Sixteen-free title

Mutating a nanobody against an ankyrin repeat protein

The target is an ankyrin repeat domain-containing protein from Peronosporaceae, possibly a single domain of it: MKKGDVSWRSKQRAFLDAAADGNLAAVDTWLEGRDDGKGDVNATMGEGWTALQYAVAHARLAIVQRLLQESAIDLNATTM

The starting nanobody, numbered sequentially like the target, is: EVQLVESGGGLVQAGGSLRLSCVASGIISDNDILAWYRQPPGNERDWVATILGGSLMYADSVKGRFTVSRDNAKNTLYLQMNSLEPEDTATYYCWDVLNNIWGQGTLVTVSS

Computed backbone of the complex, before any changes:
Amino acid sequence: MKKGDVSWRSKQRAFLDAAADGNLAAVDTWLEGRDDGKGDVNATMGEGWTALQYAVAHARLAIVQRLLQESAIDLNATTM
Amino acid sequence: EVQLVESGGGLVQAGGSLRLSCVASGIISDNDILAWYRQPPGNERDWVATILGGSLMYADSVKGRFTVSRDNAKNTLYLQMNSLEPEDTATYYCWDVLNNIWGQGTLVTVSS
Repeated sequence: MKKGDVSWRSKQRAFLDAAADGNLAAVDTWLEGRDDGKGDVNATMGEGWTALQYAVAHARLAIVQRLLQESAIDLNATTM
Repeated sequence: EVQLVESGGGLVQAGGSLRLSCVASGIISDNDILAWYRQPPGNERDWVATILGGSLMYADSVKGRFTVSRDNAKNTLYLQMNSLEPEDTATYYCWDVLNNIWGQGTLVTVSS
């Protein structure tokens, strides 16, 4: 989803919020790519935290396990 | 089976410092995701700090006062706590995220 920065940022933010909040259905929606292609499992916003980093910070074990199923997951991401 | 043991807790006056240790019974590596949590009396566990790959992450309430680190040769995760406040009073736990193993906790009491 890159067609409008505002719409894409809103969906990317929703994905990161879902990871922090434990909303597995919303995480699945992003990862499965229902509208304009598959979402990036390593997506970040301006603060640089990935969904995995948010899920660990909020102790969201189900989200962590789901994210780890993604072959593209970056376990060594460096944040700014 | 990996086990985690926290230590270093105790009673300290506000403004003081403590260093907590979390010793793993198995080998830890740069691929492990390791975190500190704390549970204030009567409350839920709150996130404190995480080492994830090359990233060090901190809760806003502890930034600038706490430093998380690890020593892979000693299989140990550390939490250096400076400028302690009464609100930091809690049982501190370490969490090995990939193995989903929690330590037993170490109590930190900060008196005014």

Every structure and every effect on binding here is a computational prediction, not a measurement.

Q: Do L98Y and N100H, in the nanobody's CDR3, reduce its hold on the target?

A: Yes, the predicted hold is reduced. L98 originally grazes target L68, and N100 rests against target L61. With both replaced by rings, the nanobody has no reliable modelled position, so crowding is only a guess. The starting design remains the parent sequence.

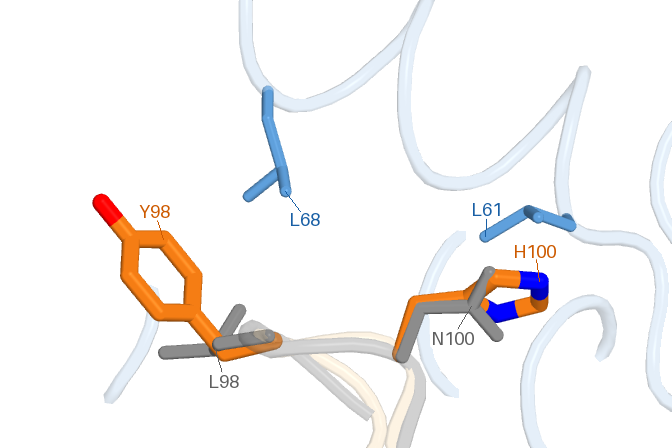
L98Y and N100H overlaid on the parent's pose near target L61 and L68, with old side chains gray, new ones orange and target residues blue. These views use one predicted model apiece and draw its polar contacts as dashes; a bond that most other predictions lack is treated as absent in the text.

Q: What do the CDR3 mutations W95Y and V97Y do to the strength of the complex?

A: Nothing notable, in the prediction. Position 95 moves from target A59 to L61, while Y97 keeps valine's contacts with target V56 and V64 and adds L61. Packing grows elsewhere too, but framework Y37 loses its hydrogen bonds to the backbone of target A57 and A59. Gains and losses may cancel, and neither mutation is kept.

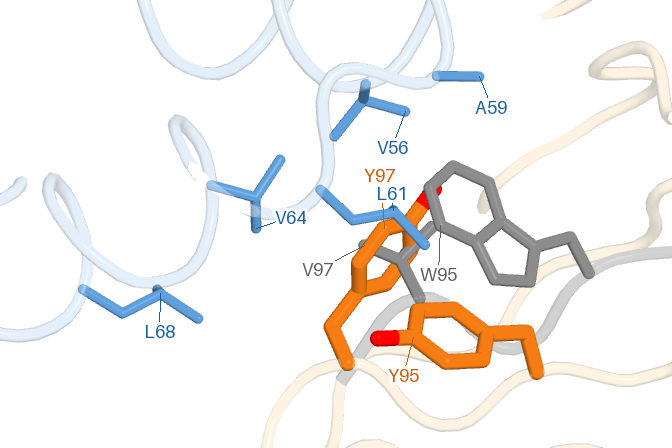
W95Y and V97Y beside target V56, A59, L61 and V64.

Q: How would you describe the impact of G53R in CDR2 and L98V in CDR3?

A: Negligible, the prediction suggests. Arginine packs against target L75, which glycine only brushes, but the nanobody's L52 loses contact with the target's L52. V98 stays at the fringe of target L68, as leucine does. The parent sequence is unchanged.

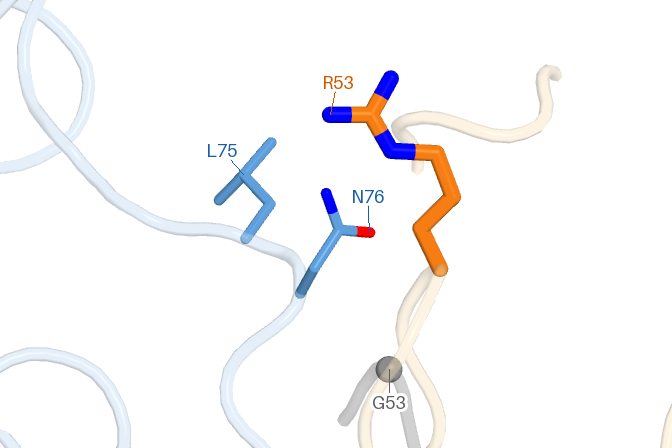
G53R beside target L75 and N76.

Q: What verdict would you give L98A and N100D in CDR3?

A: Neutral; predicted binding is flat. The smaller A98 skims target Q65 and L68, and the nanobody's I33 now reaches L68. Aspartate, shaped much like asparagine, preserves the contact with target L61. These positions seem to accept compact side chains, but the pair is not kept.

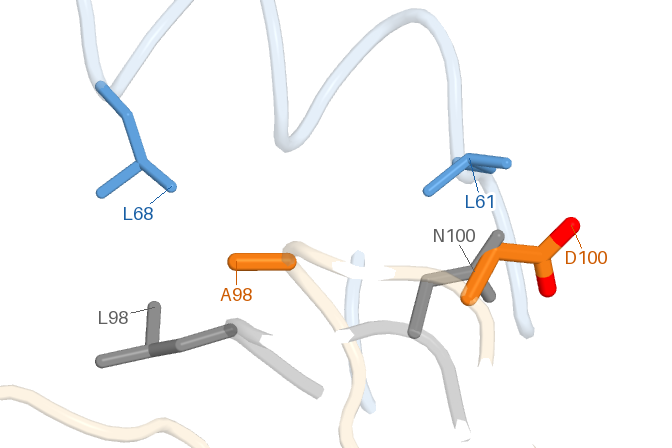
L98A and N100D beside target L61 and L68.

Q: Do G53K and S55Y in CDR2 loosen the nanobody's grip?

A: Yes, the grip is predicted to loosen. In the parent sequence, G53 lies lightly against target L75 and N76, and S55 hydrogen-bonds to target Q53 and the backbone of A77. The variant cannot be placed with confidence. A tyrosine ring may not fit where serine does, though this step cannot separate the mutations. Both are dropped.

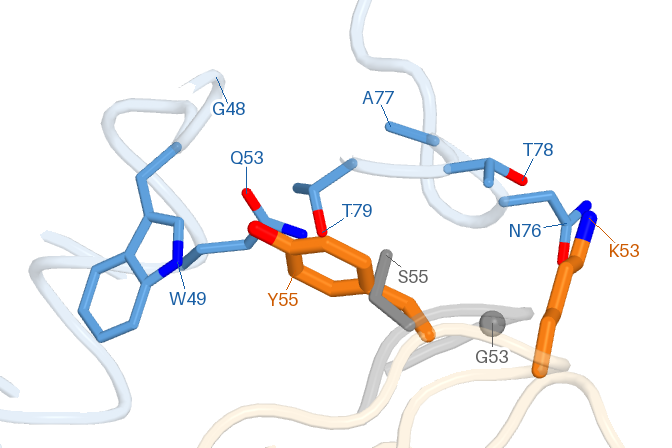
G53K and S55Y overlaid on the parent's pose near target Q53, N76 and A77.

Q: What do S29T in CDR1 and L52M in CDR2 do to the complex?

A: They are predicted to strengthen it. Position 29 has no lasting target contact before or after. Methionine at 52 keeps leucine's packing against target L52 and Q53 but gives up L75. Its flexible chain might settle more comfortably, though the contacts do not explain the gain. Both mutations enter the parent sequence.

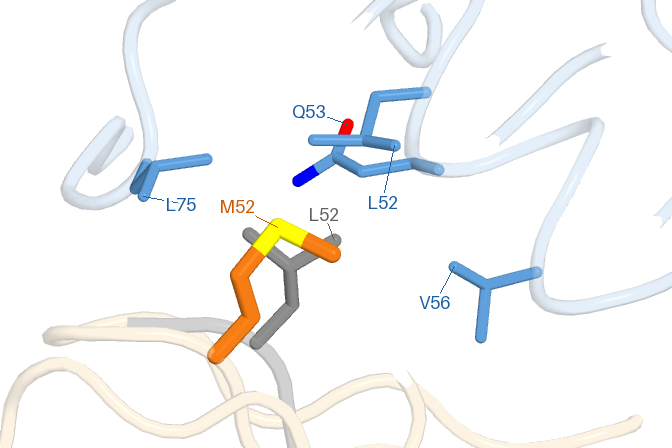
L52M among target L52, Q53, V56 and L75.

Q: What is the impact of M52W and G54M, both in CDR2?

A: Negative, according to the prediction. Tryptophan retains methionine's contacts and adds packing and a hydrogen bond to target L75, the latter through its backbone. Position 54 trades a faint touch on target N76 for one on T78. However, the nanobody's T50 leaves target V56, and S55 loses its bond to the target's A77 backbone. The added bulk may displace the loop, and the pair is discarded.

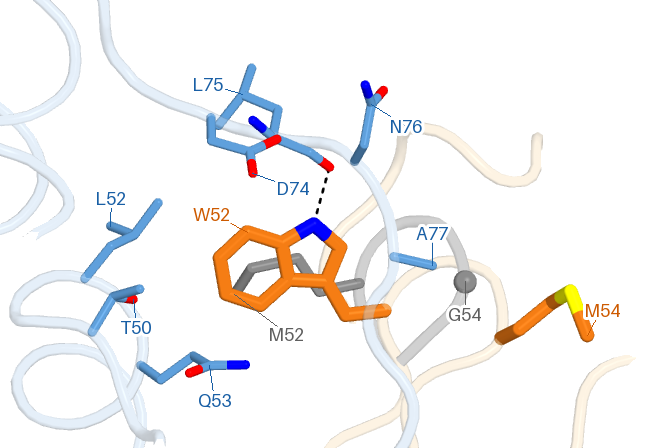
M52W and G54M near target L52, Q53, L75 and N76.

Q: What is the verdict on G53A and S55R in CDR2?

A: Unfavourable; predicted binding goes down. A53 only grazes target N76. Serine's hydrogen bond to the backbone of target A77 disappears, and the long arginine merely skims target Q53, A77 and T79. Losing that short polar link is a plausible cost. Neither mutation is kept.

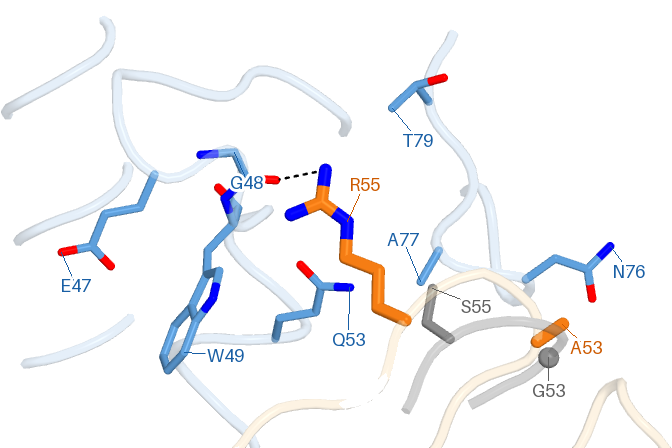
G53A and S55R near target Q53, N76, A77 and T79.

Q: Do M52I and G53S in CDR2 reduce the hold on the target?

A: Yes, the modelled hold weakens. Serine packs against and hydrogen-bonds to target N76, which glycine hardly reaches. Isoleucine keeps contact with target Q53 but loses target L52. Branching close to the backbone may suit position 52 poorly, although either mutation could be responsible. The parent sequence stands.

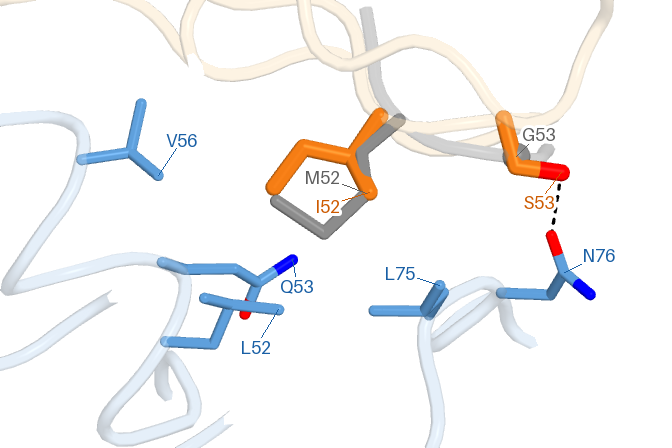
M52I and G53S beside target L52, Q53 and N76.

Q: What do G54R and M57K in CDR2 do to the strength of the complex?

A: They strengthen it, in the prediction. Where glycine only brushes target N76, R54 packs against it and adds a hydrogen bond involving backbone. Lysine keeps methionine's packing on target W49 and Q53 and bonds to the backbone of G48. Its hydrocarbon stem and charged tip seem suited to this partly aromatic, partly polar patch. The nanobody's S55 also switches its bond from target A77 to Q53. The credit is shared, and both mutations are carried forward.

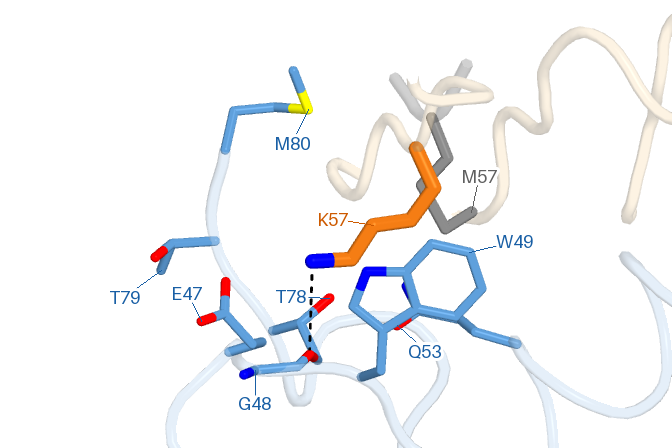
M57K beside target G48, W49 and Q53.

Q: How would you describe the impact of D30G in CDR1 and K57R in CDR2?

A: Most likely negligible, going by the prediction. Position 30 makes no steady target contact either way. Arginine preserves lysine's contacts and adds hydrogen bonds to target Q53 and T79, while the nanobody's M52 and S55 pick up target L75 and A77, respectively. These extra contacts bring no clear benefit, so the parent sequence stays.

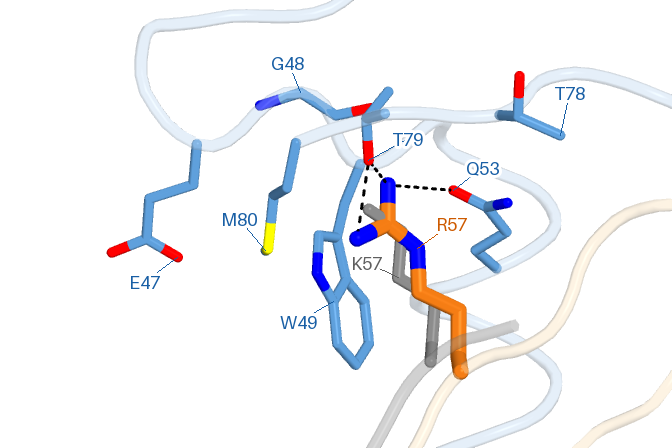
K57R near target G48, W49, Q53 and T79.

Q: What verdict would you give I33V in CDR1 and N99L in CDR3?

A: Favourable; predicted binding goes up. Valine only skims target L52, V56 and L75, where isoleucine packs, and position 99 has no steady target contact in either form. The new contacts appear elsewhere: the nanobody's N31 hydrogen-bonds to target N76, and M52 and L98 pack against target L75. Trimming position 33 may let its neighbours approach, though L99 could act indirectly. Both join the parent sequence.

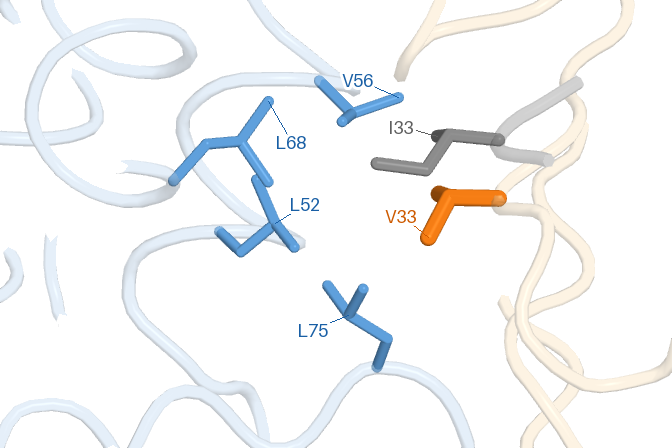
I33V facing target L52, V56, L68 and L75.

Q: Do M52V and S55Y in CDR2 weaken the hold?

A: Yes, the predicted hold is greatly reduced. In the parent sequence, M52 lies against target Q53, L75 and A77, and S55 hydrogen-bonds to Q53. No dependable pose emerges for the variant. Valine may be too short and tyrosine too bulky to reproduce those contacts, and both are rejected.

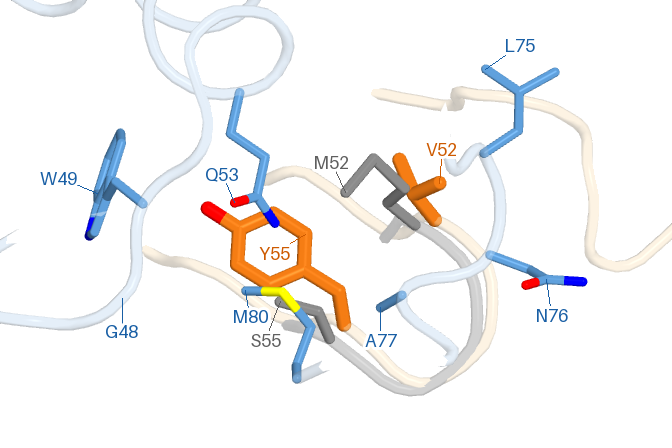
M52V and S55Y overlaid on the parent's pose near target Q53, L75 and A77.

Q: What do N31T in CDR1 and L56I in CDR2 do to the complex?

A: Nothing notable is predicted. Threonine gives up asparagine's hydrogen bond to target N76 and only brushes L75 and N76, so that bond looks dispensable. Position 56 has no steady contact with the target before or after. Neither mutation is adopted.

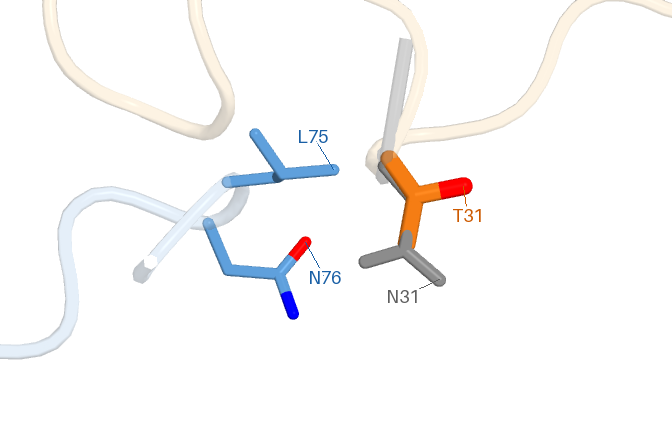
N31T beside target L75 and N76.

Q: What is the impact of G53N and S55N in CDR2?

A: Negative, by the prediction. N53 packs against target N76 and bonds to its backbone, going beyond glycine's light touch. N55 keeps serine's bond to target Q53 and adds packing on M80. The contacts do not account for the decline, though replacing glycine could strain the loop. The parent sequence is retained.

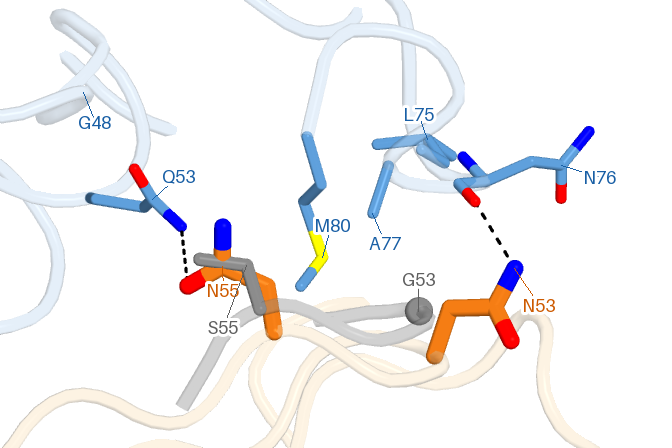
G53N and S55N near target Q53, N76 and M80.

Q: What is the verdict on T50I and G53K in CDR2?

A: Strongly unfavourable; predicted binding falls sharply. In the parent sequence, T50 packs against target V56, and G53 sits lightly by target L75 and N76. The variant has no trustworthy placement. Both steps containing G53K end this way, but a step with the similarly long arginine is neutral, so size at 53 alone is no explanation. Both mutations are dropped.

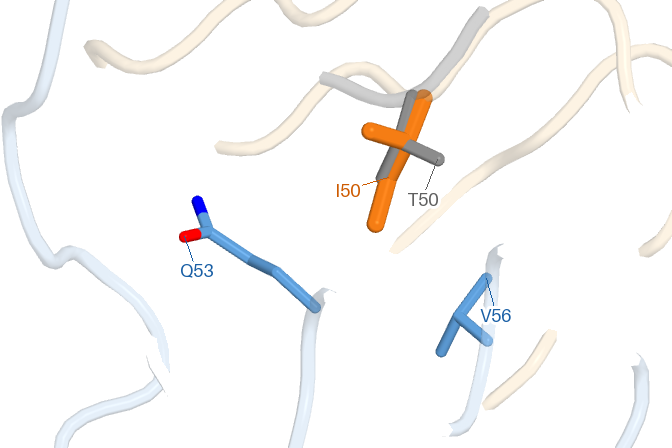
T50I overlaid on the parent's pose beside target Q53 and V56.

The best design carries S29T, I33V, L52M, G54R, M57K and N99L. It is predicted to bind far better than the starting nanobody, with a confidently modelled interface.

Its sequence is: EVQLVESGGGLVQAGGSLRLSCVASGIITDNDVLAWYRQPPGNERDWVATIMGRSLKYADSVKGRFTVSRDNAKNTLYLQMNSLEPEDTATYYCWDVLLNIWGQGTLVTVSS

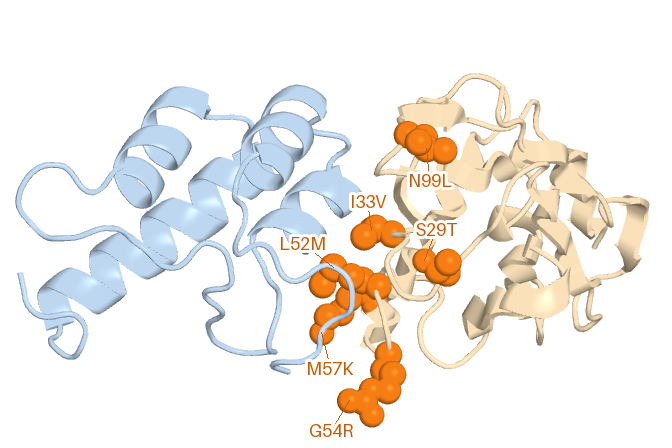
The final complex, with the target pale blue, the nanobody pale orange and the side chains changed from the start as orange spheres.

The predictions favor nonpolar cover for the target's helical surface. The nanobody's T50, W95 and V97 gather around target V56, with W95 also on A59 and V97 on V64, while L98 meets L68 and L75. A compact side chain at 100 suits target L61. In the framework, W47 packs against target W49 and A57, and Y37 hydrogen-bonds to the backbone of V56, A57 and A59.

In CDR2, they favor flexible methionine at 52, against target Q53, L75 and A77, and small, polar serine at 55, bonding to Q53. Lysine or arginine suits 57, beside target W49. Arginine at 54 and valine at 33 each belong to an improving pair, though neither keeps a firm contact in the final model. Glycine is the safest choice at 53.

The predictions disfavor variants with tryptophan, isoleucine or valine at 52, larger residues at 55, or rings at both 98 and 100. All of these come from paired mutations, so individual blame remains uncertain. Extra contacts alone are a poor guide, since several steps add them with no predicted gain.